Client: Which surface does this nanobody cover? Its target is the nucleoid-associated protein Cag_1190 from Chlorobium chlorochromatii.

Target sequence: MAMPNLGDMMKQIQQAGEKMQEVQKQLERLVAHGEAGGGMVKATVSGKQKLLSLAIDPEIMDDYEMVQDLVVAAVNSALDASLKLAQDEIGKVTGGMMNPTELLKNLNLGQ

Starting binder: QWQLVESGGGLVQAGGSLRLSCTASGFIDGLLLIGWYRQTAGNEREWVAFIFSNGRLKYADSVKGRFTISRDNAKNTVYLQMNSLKPEDTAVYYCAAERIDDGTAVIYWGQGTPVTVSS

Folding the sequences together gives this model.
Amino acid sequence: MAMPNLGDMMKQIQQAGEKMQEVQKQLERLVAHGEAGGGMVKATVSGKQKLLSLAIDPEIMDDYEMVQDLVVAAVNSALDASLKLAQDEIGKVTGGMMNPTELLKNLNLGQ
Amino acid sequence: QWQLVESGGGLVQAGGSLRLSCTASGFIDGLLLIGWYRQTAGNEREWVAFIFSNGRLKYADSVKGRFTISRDNAKNTVYLQMNSLKPEDTAVYYCAAERIDDGTAVIYWGQGTPVTVSS
Repeated sequence: MAMPNLGDMMKQIQQAGEKMQEVQKQLERLVAHGEAGGGMVKATVSGKQKLLSLAIDPEIMDDYEMVQDLVVAAVNSALDASLKLAQDEIGKVTGGMMNPTELLKNLNLGQ
Repeated sequence: QWQLVESGGGLVQAGGSLRLSCTASGFIDGLLLIGWYRQTAGNEREWVAFIFSNGRLKYADSVKGRFTISRDNAKNTVYLQMNSLKPEDTAVYYCAAERIDDGTAVIYWGQGTPVTVSS
């Protein structure tokens, strides 16, 4: 097994950094949706799992506890969808060469 | 484990009425809502009417005043009374139940019952 020389190693590090930066840019552009209560609450989350918006049907606003439960469920559904989209995008950008689950964990920690 | 069985679909003339039934087995606890969706050819399922766990009813604008959802607790059955039917109501009607499991919404579907409204 041939060992890469220092120049080849530095090229690989630079290429990995460029792919990581591309992944982050693509994740920021992704949008995922979640809903609960038959769509009476809808949440929108970015590919980096940031909550972007909520839409709450006014007809349930007088039921405070139900609204709270529906918001939690809609946001969690949106976060699950965001994770799936992020995993798919990492696979597309990296050609399947990186573990999407481990990469997402590192991106969340390394922000 | 959860099973939803629809019945009552069929062919009906415009202006007519039909009553759909959905019988649930092996559940009830933890439901957020139960109700009806419908799907026309080439389109996504759309919600029609729901009963929430707190008793609140919700109807799609396209069916308000014409459709009534109700529940018979003794029979563990949900009904959709469809009056003043229009050809646009032609669809496969699905019974659906939604639970919140570990903070996430989960939907369970019946097999569907076709409804055709002829001109």

Consultant: It covers the target's G37–G38 loop, nearby M40, an acidic stretch from D57 to D63, and a helical face bearing M66, L70 and N76. Numbering runs sequentially along each chain, with no antibody scheme. All structures and binding effects here come from computation rather than measurement.

Client: Is the prediction a gain, a loss or no change from V106I in the binder?

Consultant: No change. Neither side chain at this CDR3 position makes lasting contact with the target. The starting design remains the parent, meaning the best so far, on which each mutant is built and against which it is judged.

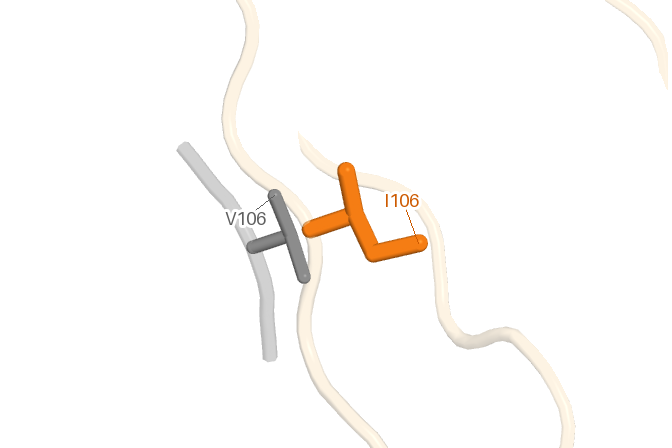
V106I, with no target residue near enough to draw; close-ups show old side chains in gray, new ones in orange and target residues in blue. These views use one predicted model apiece and draw its polar contacts as dashes; the description keeps to bonds found in a majority of the models.

Client: Which way does predicted affinity move with I34V+D102N?

Consultant: It stays put. Position 34 in CDR1 and position 102 in CDR3 have no settled partner on the target before or after, and the parent stands.

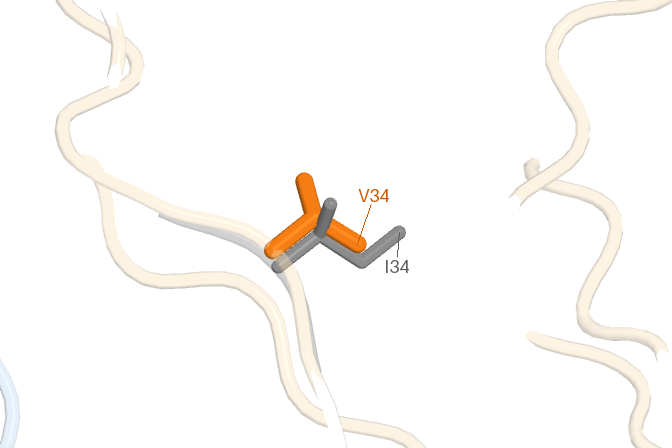
I34V, with no target residue within drawing range.

Client: Would you expect R56H to push affinity up or down?

Consultant: Neither, it seems. In CDR2, R56 forms a salt bridge with target D62 and a hydrogen bond to the E59 backbone. Histidine hydrogen-bonds to D62 instead, which may be compensation enough. R56 stays.

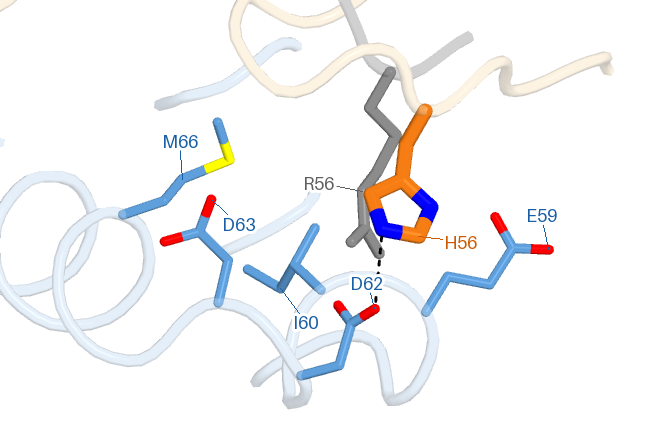
R56H beside target E59, D62 and D63.

Client: Up, down or flat: how does L32N affect modelled binding?

Consultant: Flat. L32 in CDR1 rests against target L70, whereas asparagine only grazes L70 and G37. Binder E98 also loses its hydrogen bond to target G38. Those losses appear tolerable, but the substitution isn't kept.

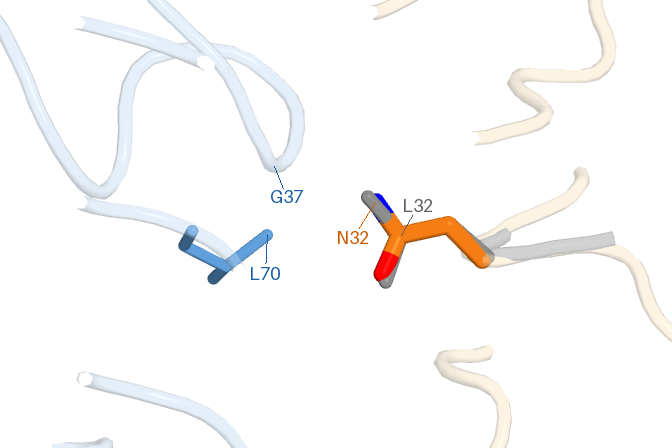
L32N near target G37 and L70.

Client: Gain, loss or no change in the prediction for L33N+N54L?

Consultant: Loss. In the parent, L33 lies against target G37, while N54 hydrogen-bonds to target D63 and touches M66. The mutant can't be placed reliably, so its contacts offer no explanation. Removing a nonpolar contact or putting leucine beside an acid could each cost something.

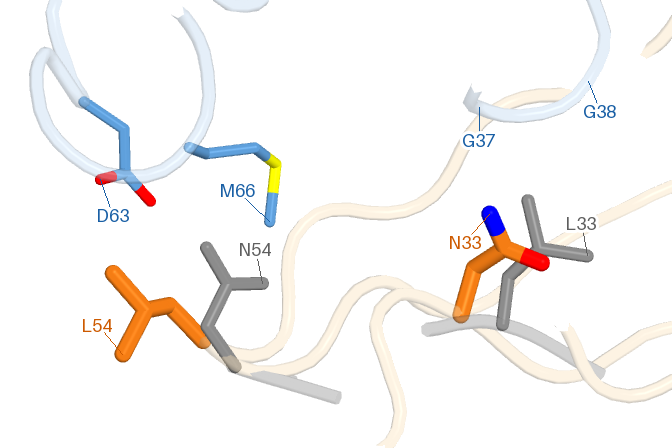
L33N+N54L with target G37, G38, D63 and M66.

Client: Where does computed affinity go with K58R+A105P?

Consultant: Upward, making this the new parent. In CDR2, R58 keeps lysine's contact with target M40 and its salt bridges to D57 and E59, and adds a hydrogen bond to the G38 backbone. In CDR3, alanine meets only target A36, while proline also reaches A73 and S77 on the helix and may stiffen the binder's loop. Either substitution, or both, could be responsible.

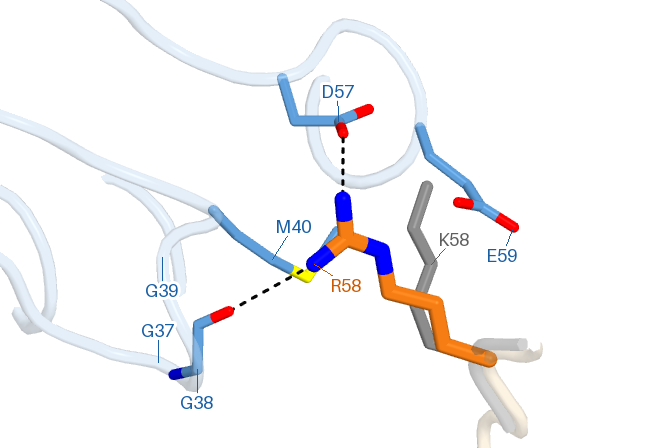
K58R among target G38, M40, D57 and E59.

Client: What's your reading of L32F: predicted affinity up or down?

Consultant: Down, so leucine stays. Phenylalanine spreads from target L70 onto M66 and D69, while binder E98 loses its bond to target G38. L32N loses that bond without penalty, so the contacts don't readily explain the drop.

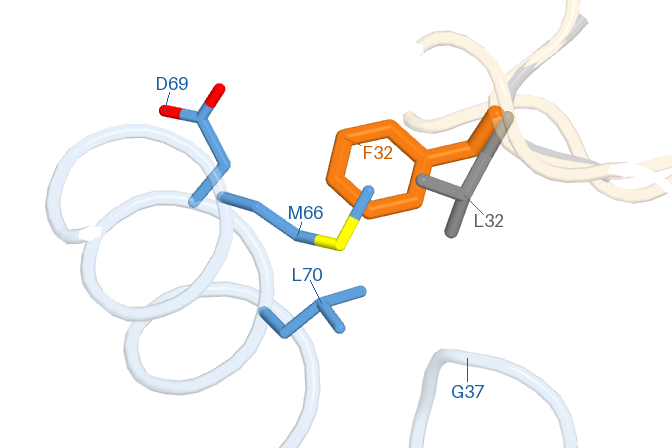
L32F beside target G37, M66, D69 and L70.

Client: Up, down or flat for L33T+G103Y in the predictions?

Consultant: Flat. Threonine touches target G37 as leucine does. Tyrosine adds contact with target V72 and preserves glycine's hydrogen bond to N76, which uses the binder's backbone and so needs no particular side chain. Neither substitution is carried forward.

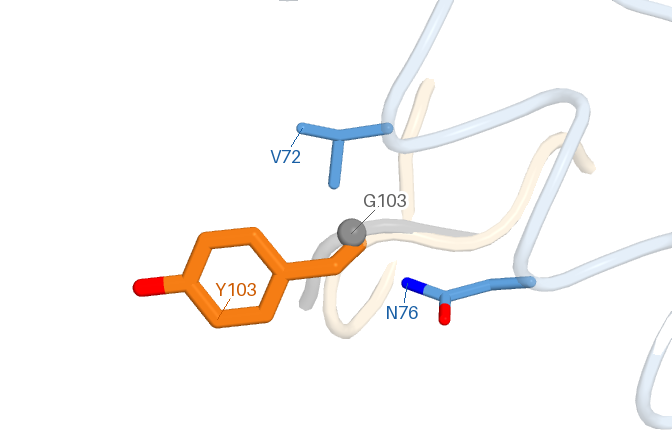
G103Y with target V72 and N76.

Client: Should I expect a gain, a loss or no change from R58L?

Consultant: No change. Leucine still meets target M40 but gives up the G38 hydrogen bond and the salt bridges to D57 and E59. Neighbours may compensate: binder K64 now pairs with target E59, and binder W47 leans on M40. The parent keeps R58.

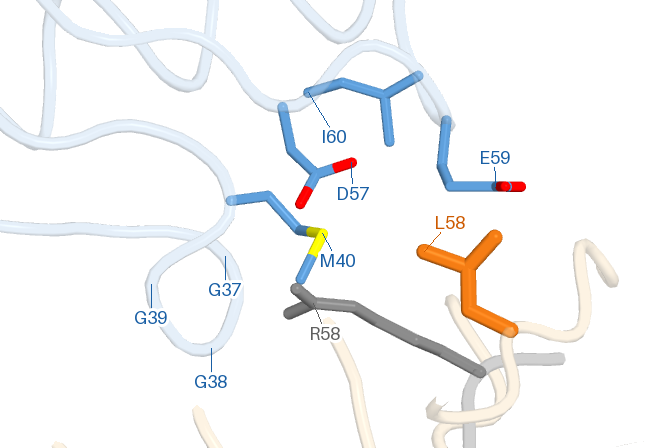
R58L among target G38, M40, D57 and E59.

Client: In which direction does L33H+R56K move modelled affinity?

Consultant: Downward. Histidine stays against target G37, and lysine keeps the D62 salt bridge, trading the E59 backbone bond for contact with D63. The binder shifts, however, and its R58 loses target M40 and D57. That rearrangement may be the cost, though I can't assign it to one substitution. Both are dropped.

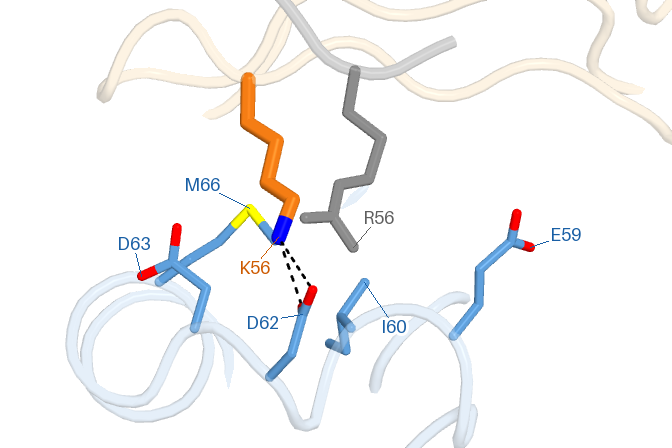
R56K beside target E59, D62 and D63.

Client: Do you expect I34V+T104M to raise or lower affinity?

Consultant: Raise it, and both join the parent. T104 in CDR3 only skims target N76 and D80, whereas the longer, flexible methionine lies along N76, S77 and D80. Even polar helix residues offer carbon atoms to rest against. V34 has no stable target contact, so methionine is the likelier cause, though this pair doesn't isolate it.

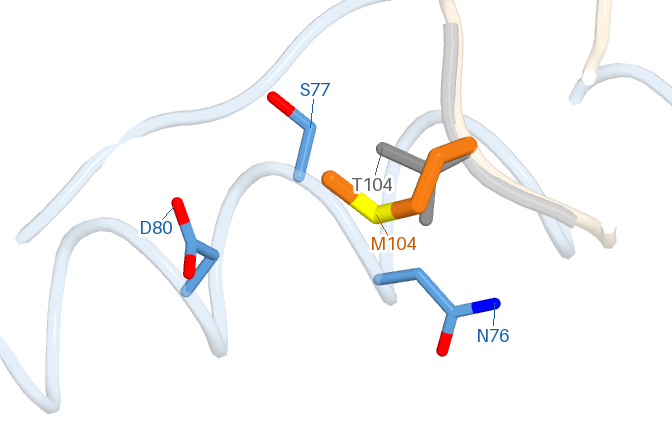
T104M with target N76, S77 and D80.

Client: Up, down or flat: what is computed for D29S+L32F?

Consultant: Flat, so the parent stands. Binder position 29 has no consistent target contact either way. Phenylalanine covers target M66 as well as L70, and binder E98 again loses its G38 bond. Why L32F fares differently here is unclear, since both the parent and position 29 differ.

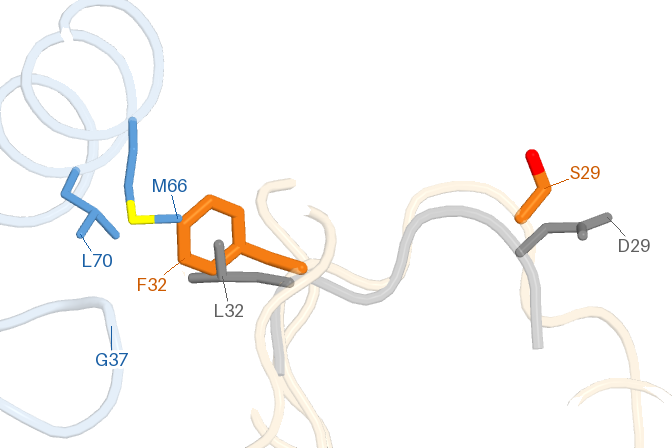
D29S+L32F with target G37, M66 and L70.

Client: A predicted gain, loss or no change from F52Y?

Consultant: A slight gain, and it is kept. This CDR2 ring still sits against target G37 and M40, gives up M66, and gains a hydrogen bond to the G37 backbone. Glycine leaves its backbone accessible, which plausibly suits a ring tipped with a hydroxyl.

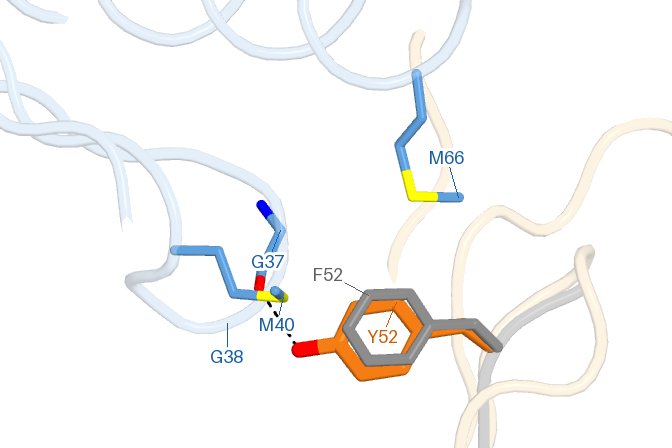
F52Y among target G37, G38, M40 and M66.

Client: Which way is affinity expected to move with M104T+P105A?

Consultant: Downward, so these reversions aren't kept. The parent's M104 and P105 together cover target A73, N76, S77 and D80. Threonine merely brushes A73, and alanine has only glancing contact with E35, A36 and A73. The smaller pair seems to leave the helix poorly covered.

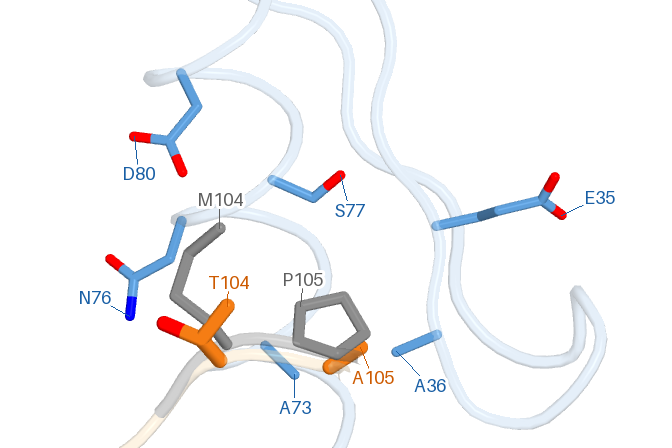
M104T+P105A with target E35, A36, A73, N76, S77 and D80.

Client: I'd welcome your view on whether P105V pushes predicted affinity up or down.

Consultant: Down. Valine keeps target A73 and meets A36, but S77 loses contact with both this position and binder M104. Farther off, binder R58 loses its salt bridges. Proline's constrained backbone may set the loop in a way that a similarly sized hydrophobic residue cannot. P105 stays.

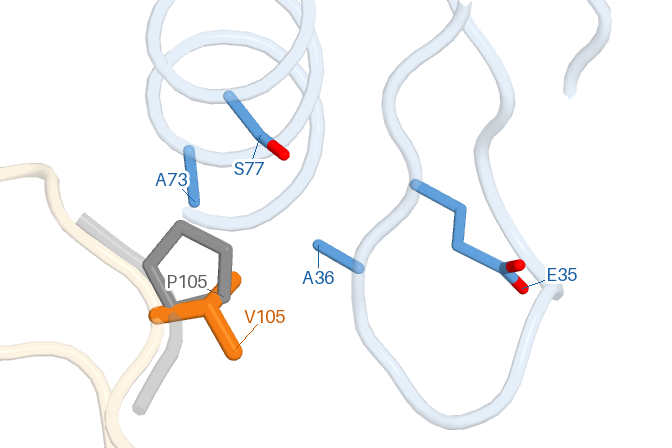
P105V near target E35, A36, A73 and S77.

Client: Up, down or flat for modelled binding with Y52L+E98Q?

Consultant: Far down, and the pair is discarded. Leucine touches target M40 and M66 but loses tyrosine's hold on G37. Glutamine in CDR3 keeps glutamate's hydrogen bond to the target G37 backbone, while losing G38 and A36. Loosening the glycine loop from both positions at once may explain the size of the drop, but their shares are unknown.

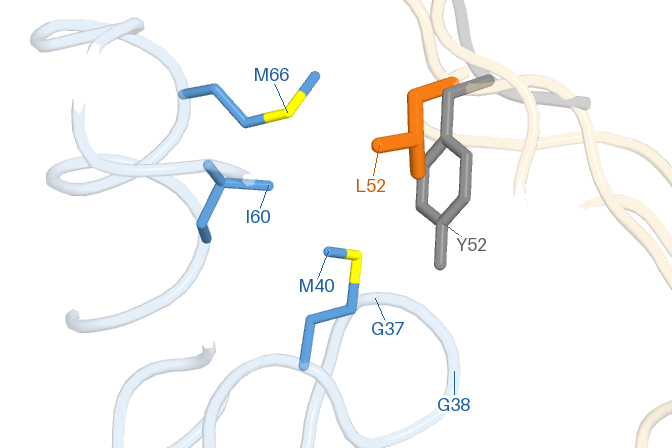
Y52L among target G37, G38, M40 and M66.

Client: Does L32Y bring a computed gain, loss or no change?

Consultant: No change. Leucine's nonpolar contacts with target M66 and L70 give way to a tyrosine that rests on D69 and hydrogen-bonds to it. With some neighbouring contacts also lost, it looks like an even trade, and L32 remains.

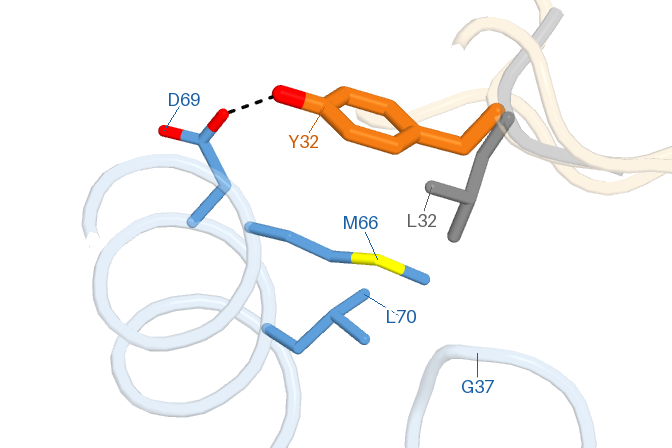
L32Y beside target M66, D69 and L70.

Client: Where does predicted affinity head with R56K+E98I?

Consultant: Sharply downward, leaving the parent in place. There, R56 engages target E59 and D62, and E98 touches target A36 and bonds to the G37 and G38 backbone. The mutant has no trustworthy placement to inspect. Isoleucine's side chain cannot hydrogen-bond, which makes it a suspect, but R56K also appears in another losing pair.

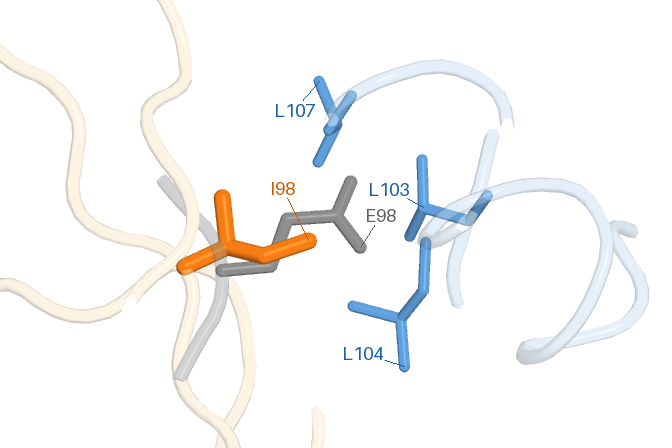
E98I, with the old binder laid onto the new pose and target L103, L104 and L107 drawn.

Client: Would you expect M104A to send affinity up or down?

Consultant: Down, so methionine stays. Alanine scarcely reaches target A73 and N76, where methionine extends over N76, S77 and D80. As a lone substitution, it supports the idea that the long side chain itself contributes.

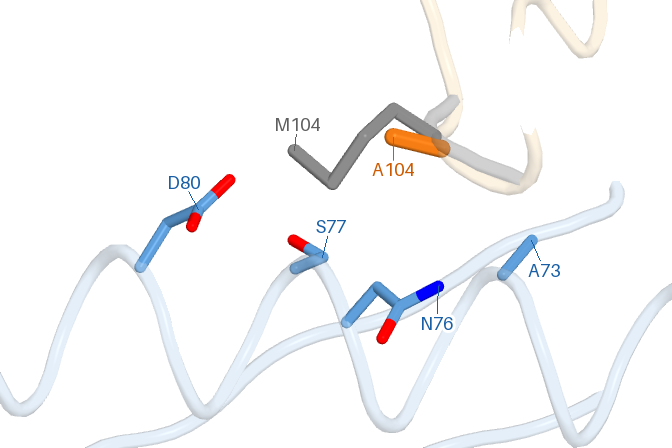
M104A with target A73, N76, S77 and D80.

Client: Which design comes out best overall?

Consultant: The one carrying I34V+F52Y+K58R+T104M+A105P. It is predicted to bind far better than the start, with moderate confidence in the modelled interface.

Its sequence: QWQLVESGGGLVQAGGSLRLSCTASGFIDGLLLVGWYRQTAGNEREWVAFIYSNGRLRYADSVKGRFTISRDNAKNTVYLQMNSLKPEDTAVYYCAAERIDDGMPVIYWGQGTPVTVSS

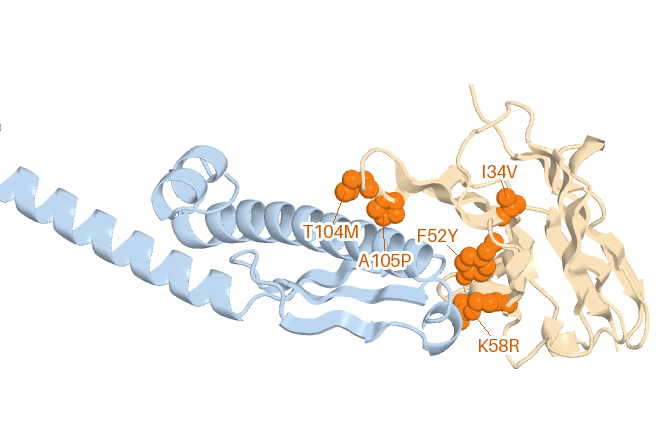
The final complex, with the target pale blue, the binder pale orange and side chains that differ from the start as orange spheres.

Client: So what does this target want from a binder?

Consultant: The predictions favor close coverage of its helix around A73, N76, S77 and D80, by a long methionine at binder position 104 and a rigid proline at 105. At the target's G37–G38 loop, they favor side chains that hydrogen-bond to backbone: tyrosine at 52, by a slight margin, and probably glutamate at 98, which changes only in pairs.

Binder N54, R56 and R58 supply polar and positive partners for the acidic stretch, though histidine at 56 or leucine at 58 does about as well. Leucine suffices at 32, where larger rings bring no advantage, and conservative changes away from the interface offer little alone. The predictions argue against shortening 104, replacing proline at 105, or weakening the hydrogen bonding of 52 and 98 together.